Designing a minibinder against SdhE

The target, FAD assembly factor SdhE from Gammaproteobacteria: MREMREMREQREDDRQYDRVLWRSRRGMLELDLVLVDFARARYALLPCVEQAAYRGLLDQDDWTVWDWLQRRATPPAAYAAIVESIVAFVADGVHQRRE

The starting binder, 86 residues long: SDEEIKRELVRFVKENLSKLLKLVLELFKDPEDKRRRLKILKNDEKRMLKWIEEADPGNPFQRGLFEKVVRYIRRYLADLIKARNQ

In silico complex, binder last:
């Protein structure tokens, strides 16, 4: 009984993760360079609140999201933390590079 | 220097997109498919070069984006080379 419930919950999480990955590929090069890698590396590790914020971010207009990531506009409070996480992820990739 | 970083990245993009274009011409025989793939690559090159020109390499986010451009191009080359060898 417990094993059957855990298997069902895992399949549901896997399907949501796969949908998030699919939705992270926007067809806009700028976002595709950033969001797919972020989702793959970080989405599953985010707290549930931030996972929900990321999914909501994917519902927003592509150019709006890009302006937030470039700090050309201030994101709404609901997305402020997830935008900062994505920006830090991209910036940390440079600093975490090994020789 | 920041200008040297940009020059090296511009050189990398142009040289490797040229290799990608040659591989597309070699690997894809359907004229419509080939034309579509070449158009996408040329658009991608134009957008990449514009970002590099406008970027501030001192900005950690924009510097991180440079790394993602490199990774994208290297992955695409690797994929096409793998397809050629199959």
């Amino acid at each position: 009984m417990r094993e059957m419930r855990e298997m069902r919950e895992q399949r549901e999480d896997d399907r949501q993760y796969d949908r998030v990955l699919w939705r992270s590929r926007r067809g806009m090069l700028e976002l595709d360079l950033v969001l797919v890698d972020f989702a793959r590396a970080r989405y599953a590790l985010l707290p549930c609140v931030e996972q929900a914020a990321y999914r909501g971010l994917l519902d927003q207009d592509d150019w709006t999201v890009w302006d937030w990531l470039q700090r050309r506009a201030t994101p709404p409070a609901a997305y402020a933390a997830i935008v900062e996480s994505i920006v830090a992820f991209v910036a940390d990739g440079v600093h975490q590079r090994r020789e | 220097s920041d200008e040297e970083i940009k020059r090296e990245l511009v050189r990398f993009v142009k040289e490797n997109l040229s290799k990608l274009l040659k591989l597309v011409l070699e690997l894809f025989k359907d004229p419509e498919d080939k034309r579509r793939r070449l158009k996408i690559l040329k658009n991608d090159e134009k957008r990449m070069l514009k970002w590099i020109e406008e970027a501030d390499p001192g900005n950690p986010f924009q510097r991180g984006l440079f790394e993602k451009v490199v990774r994208y191009i290297r992955r695409y080359l690797a994929d096409l080379i793998k397809a050629r060898n199959q």

The site is a largely helical surface. Binder helix 2 meets target L29, E30 and L33, while helix 3 runs across a hydrophobic patch formed by target W66, L69, V87 and V90 and reaches the charged target residues D37 and R97. All structures and changes in binding here are computed, and none is confirmed by measurement.

Each candidate is made from, and compared with, the best design so far. Residues belong to the binder unless marked as the target's.

Is the R11E/D44H/R71E variant predicted to enhance binding?

Result: Yes, it enhances predicted binding and becomes the best design so far. Position 11, in helix 1, has no steady target contact before or after. In helix 2, H44 rests against target L29 as the aspartate did, and a mostly neutral ring may suit that leucine better. In helix 3, R71E trades a salt bridge with target D37 for a nearby like charge, normally a penalty. The contacts do not explain the gain, and no single mutation can be credited.

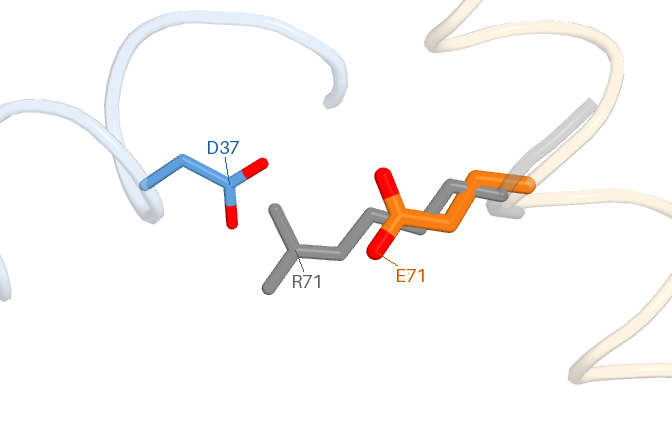
R71E beside target D37, with the old side chain gray, the new one orange and target residues blue. The close-ups each come from a single predicted structure, whose polar contacts are dashed; the text counts only contacts that most of the models share.

What is the expected effect of E67D/K68Y on binding?

Result: It is expected to diminish binding greatly, and is dropped. In helix 3, E67 pairs with target R97, while K68 lies against target L33 and pairs with target D37. The candidate has no reliably modelled complex. Aspartate has less reach than glutamate and tyrosine has no positive charge, so both salt bridges may be at risk.

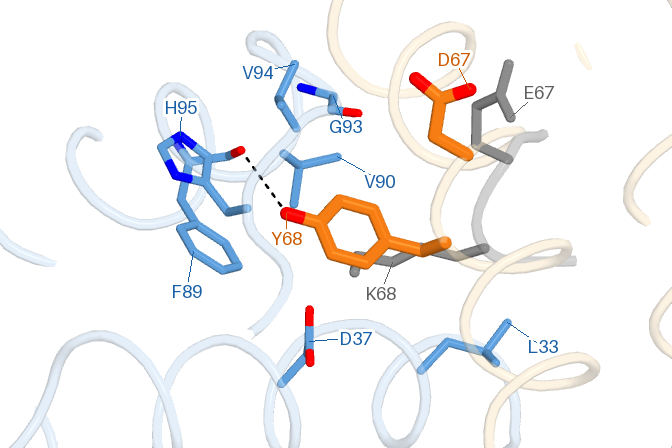
K68Y and E67D, with target residues including L33, D37, F89 and V90.

Does L65N/K68H leave the predicted affinity intact?

Result: No, predicted affinity drops sharply, and the candidate is set aside. L65, in helix 3, sits against target W66 and V90, a greasy setting ill suited to asparagine. Histidine at 68 is shorter than lysine and mostly uncharged, so probably a poorer partner for target D37. Either change could be why the binder cannot be placed with confidence.

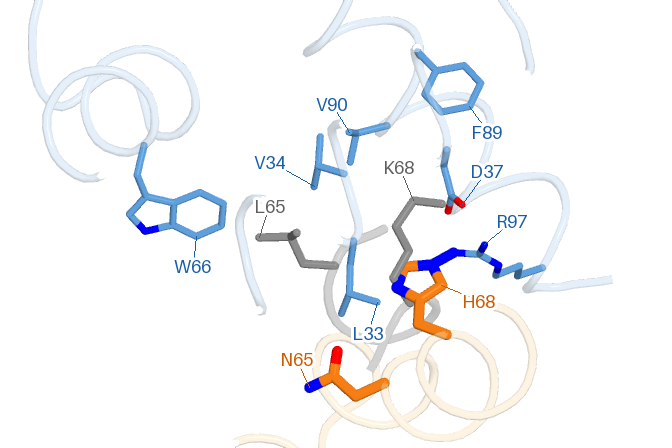
K68H and L65N near target L33, D37, W66 and V90.

Is F61A/Q62E predicted to be at least as good as the best design so far?

Result: No, it falls short in the prediction. In helix 3, F61 covers target L69, V87 and V90, and Q62 forms a hydrogen bond with target Q70. Neither replacement keeps a steady contact, and the binder sits differently on the target. Alanine probably leaves the hydrophobic patch uncovered, though the added charge at 62 may also contribute.

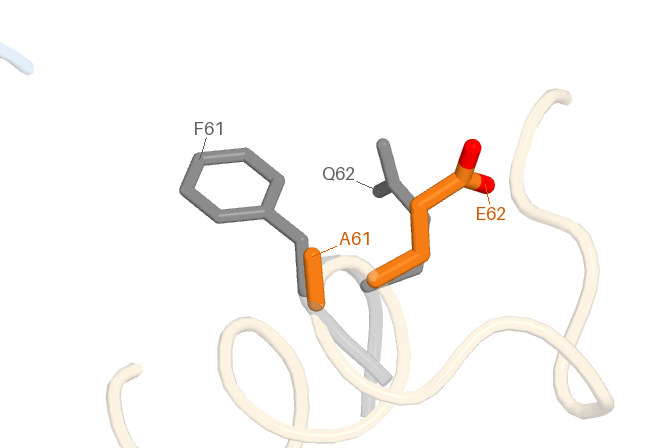
F61A and Q62E, with the old binder laid onto the new pose and no target residue close enough to draw.

Does W51F/Q62K/Y72F tend to improve or spoil predicted binding?

Result: It tends to spoil it badly, and is not kept. W51, in helix 2, touches target E30 and L33 and donates a hydrogen bond to that glutamate, which phenylalanine cannot do. Lysine at 62 alters the partner of target Q70, and Y72F removes a hydroxyl from a helix 3 ring lying on target L33. With no dependable model of the complex, these effects cannot be separated.

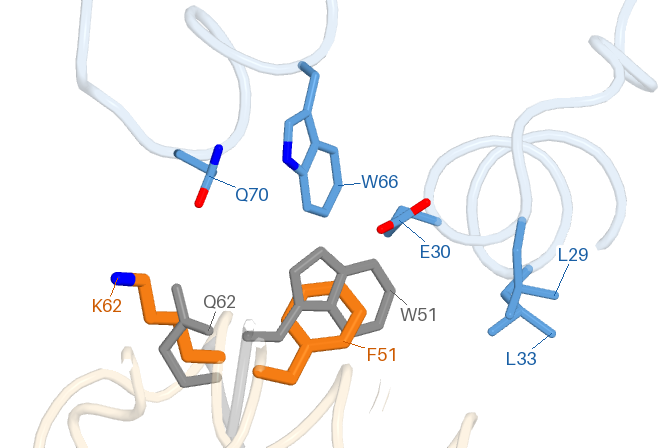
W51F and Q62K with target L29, E30, L33, W66 and Q70.

Is the G64S/V69I/E71N variant predicted to enhance binding?

Result: No, it greatly reduces predicted binding and yields no convincing binding mode. All three positions are in helix 3. G64 only grazes target V90 and V94, and V69 only grazes target L33. Serine may crowd the space that glycine leaves, and isoleucine adds bulk on a stiff, branched side chain. E71N removes the like charge near target D37, but any relief is not enough to save the combination.

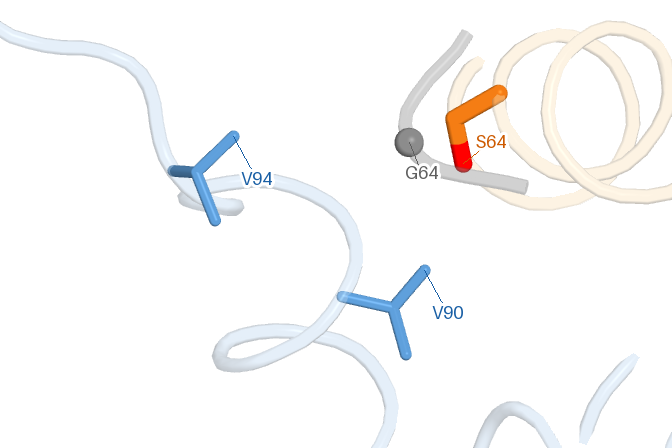
G64S beside target V90 and V94.

What is the expected effect of F61V on binding?

Result: It is expected to diminish binding greatly, and F61 stays. This lone mutation is enough to leave the binder's placement uncertain. Valine is hydrophobic, but is probably too small to span target L69, V87 and V90 as the phenyl ring does. The same reading fits the earlier alanine.

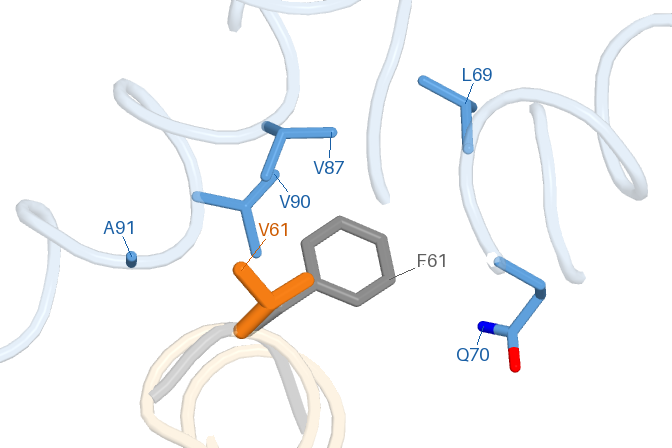
F61V laid onto the earlier design's pose, near target L69, Q70, V87, V90 and A91.

Does R47M/E54M/Q62R leave the predicted affinity intact?

Result: No, predicted affinity drops steeply, with no trustworthy complex to inspect. In helix 2, R47 forms a salt bridge with target E30, and E54 forms one with target R72. Methionine can sustain neither, and arginine at 62 changes the group offered to target Q70. Lost charge pairing is a plausible cause, though no mutation is isolated.

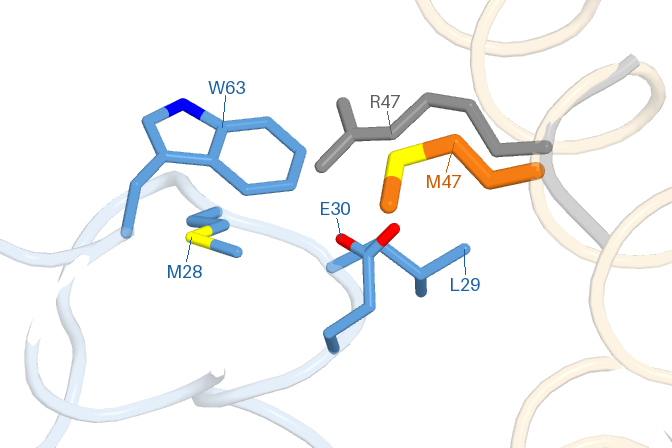
R47M laid onto the earlier design's pose, near target M28, L29, E30 and W63.

Is P60L predicted to be at least as good as the best design so far?

Result: No, it falls far short in the prediction and has no well-defined position on the target. P60 only brushes target A91, so lost contact explains little. Proline sits at the start of helix 3, where its rigid ring may set the backbone geometry that presents F61. The bulkier leucine might also fit poorly.

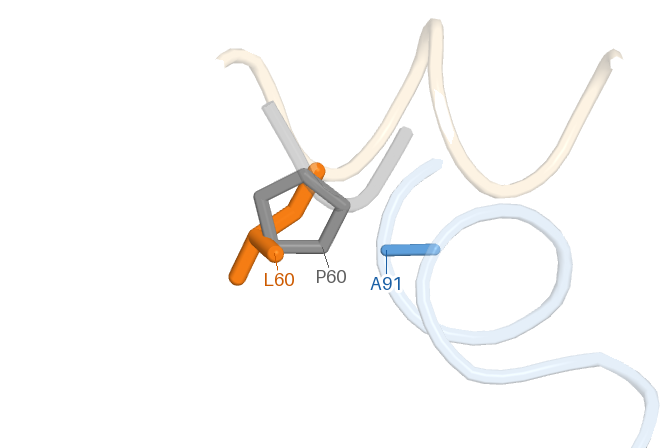
P60L beside target A91.

Does M48P/E54F tend to improve or spoil predicted binding?

Result: It tends to spoil it, and is dropped. M48 lies against target L29 and E54 pairs with target R72, whereas neither replacement holds a steady contact. W51 also loses its packing on target L33, although R47 gains contact with target W63. Proline within helix 2 removes a backbone hydrogen bond and may distort the helix, adding to the likely cost of the lost salt bridge.

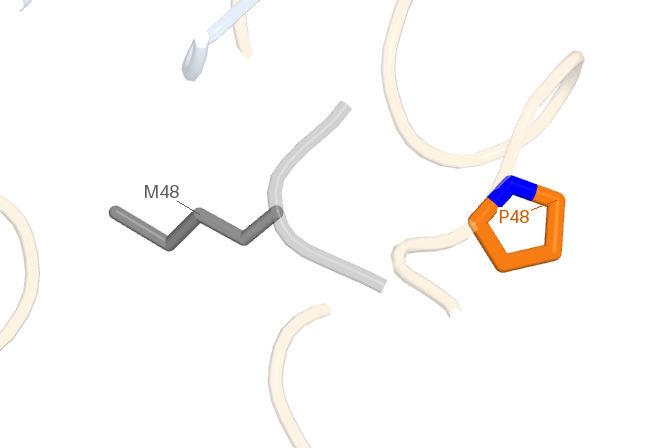
M48P, with the old binder laid onto the new pose and no target residue close enough to draw.

Is the H44V/R47F/W51K variant predicted to enhance binding?

Result: No, it reduces predicted binding severely, and no reliable complex emerges. These mutations remake the face of helix 2. Valine offers target L29 a smaller surface, phenylalanine cannot form a salt bridge with target E30, and lysine replaces the broad ring lying on target E30 and L33. Lysine could in principle pair with that glutamate, but the combination does not appear to compensate.

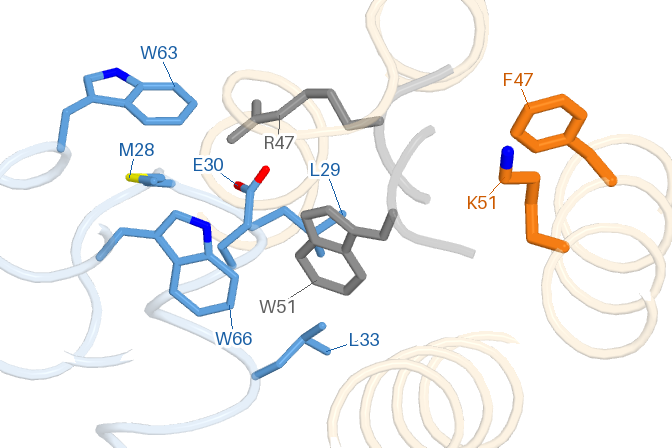
W51K and R47F laid onto the earlier design's pose, near target L29, E30, L33, W63 and W66.

What is the expected effect of H44G/L65I/E71K on binding?

Result: It is expected to diminish binding greatly, leaving the docking uncertain. Glycine removes the side chain touching target L29 and may loosen helix 2. Isoleucine at 65 stays hydrophobic, but branches nearer the backbone and may fit target W66 and V90 less well. Lysine at 71 restores a charge opposite to target D37, yet any benefit is hidden in this combination.

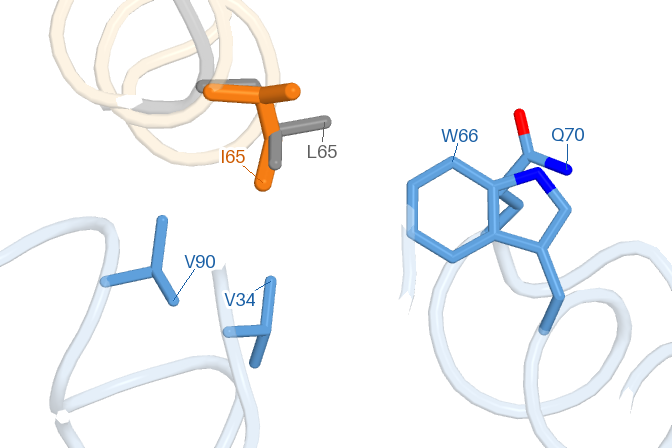
L65I among target V34, W66, Q70 and V90.

Does L9R leave the predicted affinity intact?

Result: No, predicted affinity actually increases, and L9R is carried forward. Position 9, in helix 1, has no steady target contact as either residue. The only contact change is that W51 stops packing against target L33, which does not explain a gain. An indirect effect through the binder's fold or overall charge is possible.

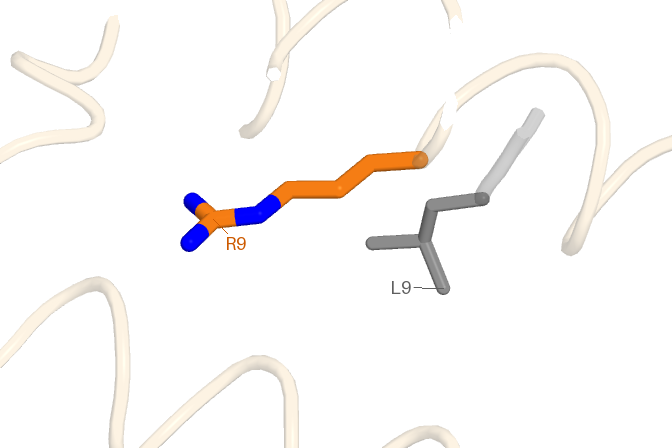
L9R, with no target residue close enough to draw.

Is K68R/V69L predicted to be at least as good as the best design so far?

Result: Yes, it surpasses it in the prediction, and both mutations are kept. R68 retains the lysine's salt bridge with target D37 and its contact with target L33. It adds a hydrogen bond to that leucine's backbone and packs against target F89 and R97, despite sharing the latter's charge. L69 settles against target L33, which valine hardly reached. Arginine's broad, hydrogen-bonding tip and leucine's extra reach probably fill the site better, though their shares are unknown.

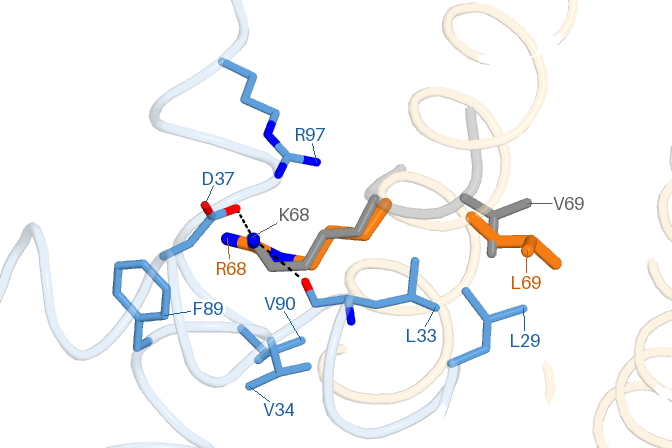
K68R and V69L with target residues including L33, D37, F89 and R97.

Does V10A/L21K/R68K tend to improve or spoil predicted binding?

Result: It tends to spoil it considerably, and is not kept. K68 still pairs with target D37 and remains near the like charge of target R97, but lacks arginine's backbone hydrogen bond and its packing on target L33, F89 and R97. R47 also loses contact with target W63. Positions 10 and 21 have no steady target contact either way, but these changes could weaken the packing of helix 1 within the binder, so the reversal at 68 cannot take all the blame.

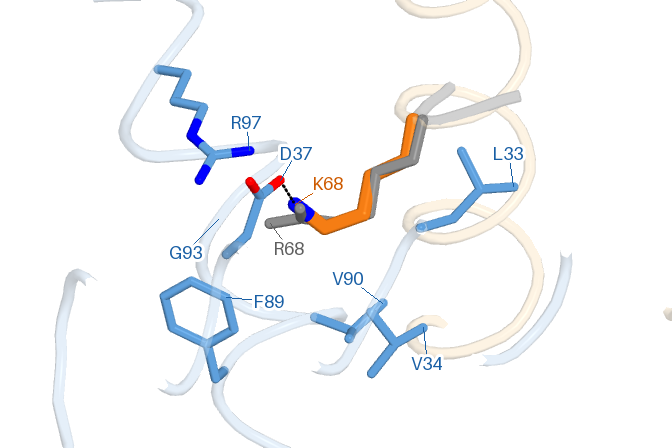
R68K with target residues including L33, D37, F89 and R97.

Is the H44L/Q62L variant predicted to enhance binding?

Result: No, it greatly reduces predicted binding, and the complex cannot be modelled reliably. Leucine at 44 looks chemically compatible with target L29, but leucine at 62 cannot keep the hydrogen bond to target Q70. That loss is a plausible cause, though Q62 is never changed alone.

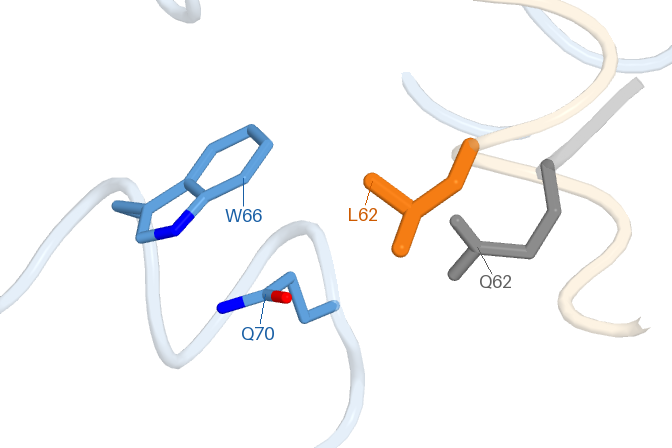
Q62L beside target W66 and Q70.

What is the expected effect of N59D on binding?

Result: It is expected to have essentially no effect, and N59 stays. This residue, in the loop before helix 3, has no steady target contact, while aspartate forms a salt bridge with target R71. A salt bridge at the edge of an interface may gain little over leaving both charges in water.

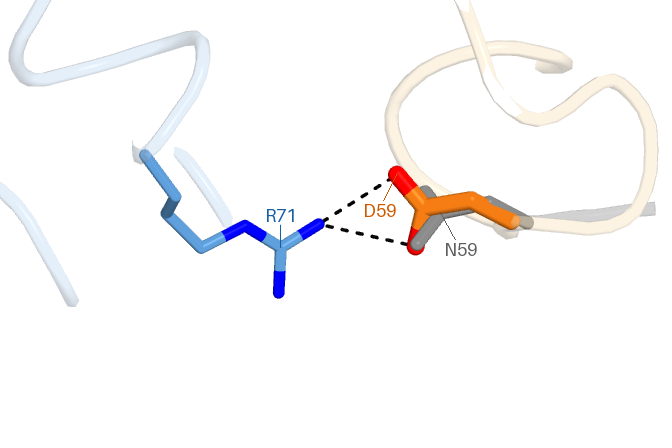
N59D beside target R71.

The best design overall carries L9R/R11E/D44H/K68R/V69L/R71E. It is predicted to bind far better than the starting binder, with a confidently modelled interface.

Its sequence: SDEEIKRERVEFVKENLSKLLKLVLELFKDPEDKRRRLKILKNHEKRMLKWIEEADPGNPFQRGLFERLVEYIRRYLADLIKARNQ

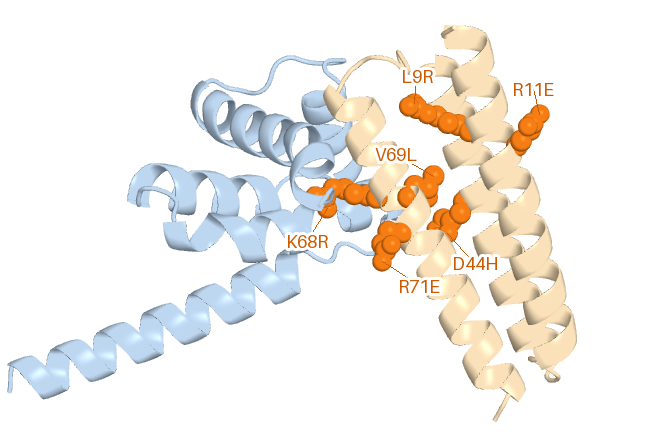
The whole final complex, with the target pale blue, the binder pale orange and side chains that differ from the start as orange spheres.

The predictions favor a binder whose helix 3 carries most of the interface. The clearest preferences, each tested alone, are for proline at 60 and a large hydrophobic ring, F61, over target L69, V87 and V90. Evidence from combined mutations favors L65 against target W66, L69 and Y72 against target L33, and Q62 as a hydrogen-bonding partner for target Q70. At 68 it favors arginine, which both pairs with target D37 and reaches the backbone of target L33. On helix 2, the favored design places H44 on target L29 and a positive R47 against target E30 and W63. It retains M48, W51 and E54, though they are not among its final contacts.

The predictions argue against shrinking F61 or replacing P60 with leucine. Less directly, they discourage a polar residue at 65, tyrosine or histidine at 68, proline within helix 2, and removing the partners of target E30 and Q70. They also suggest caution in judging a design by its salt bridges, since the favored binder gives one up at 71 and gains nothing evident from adding one at 59.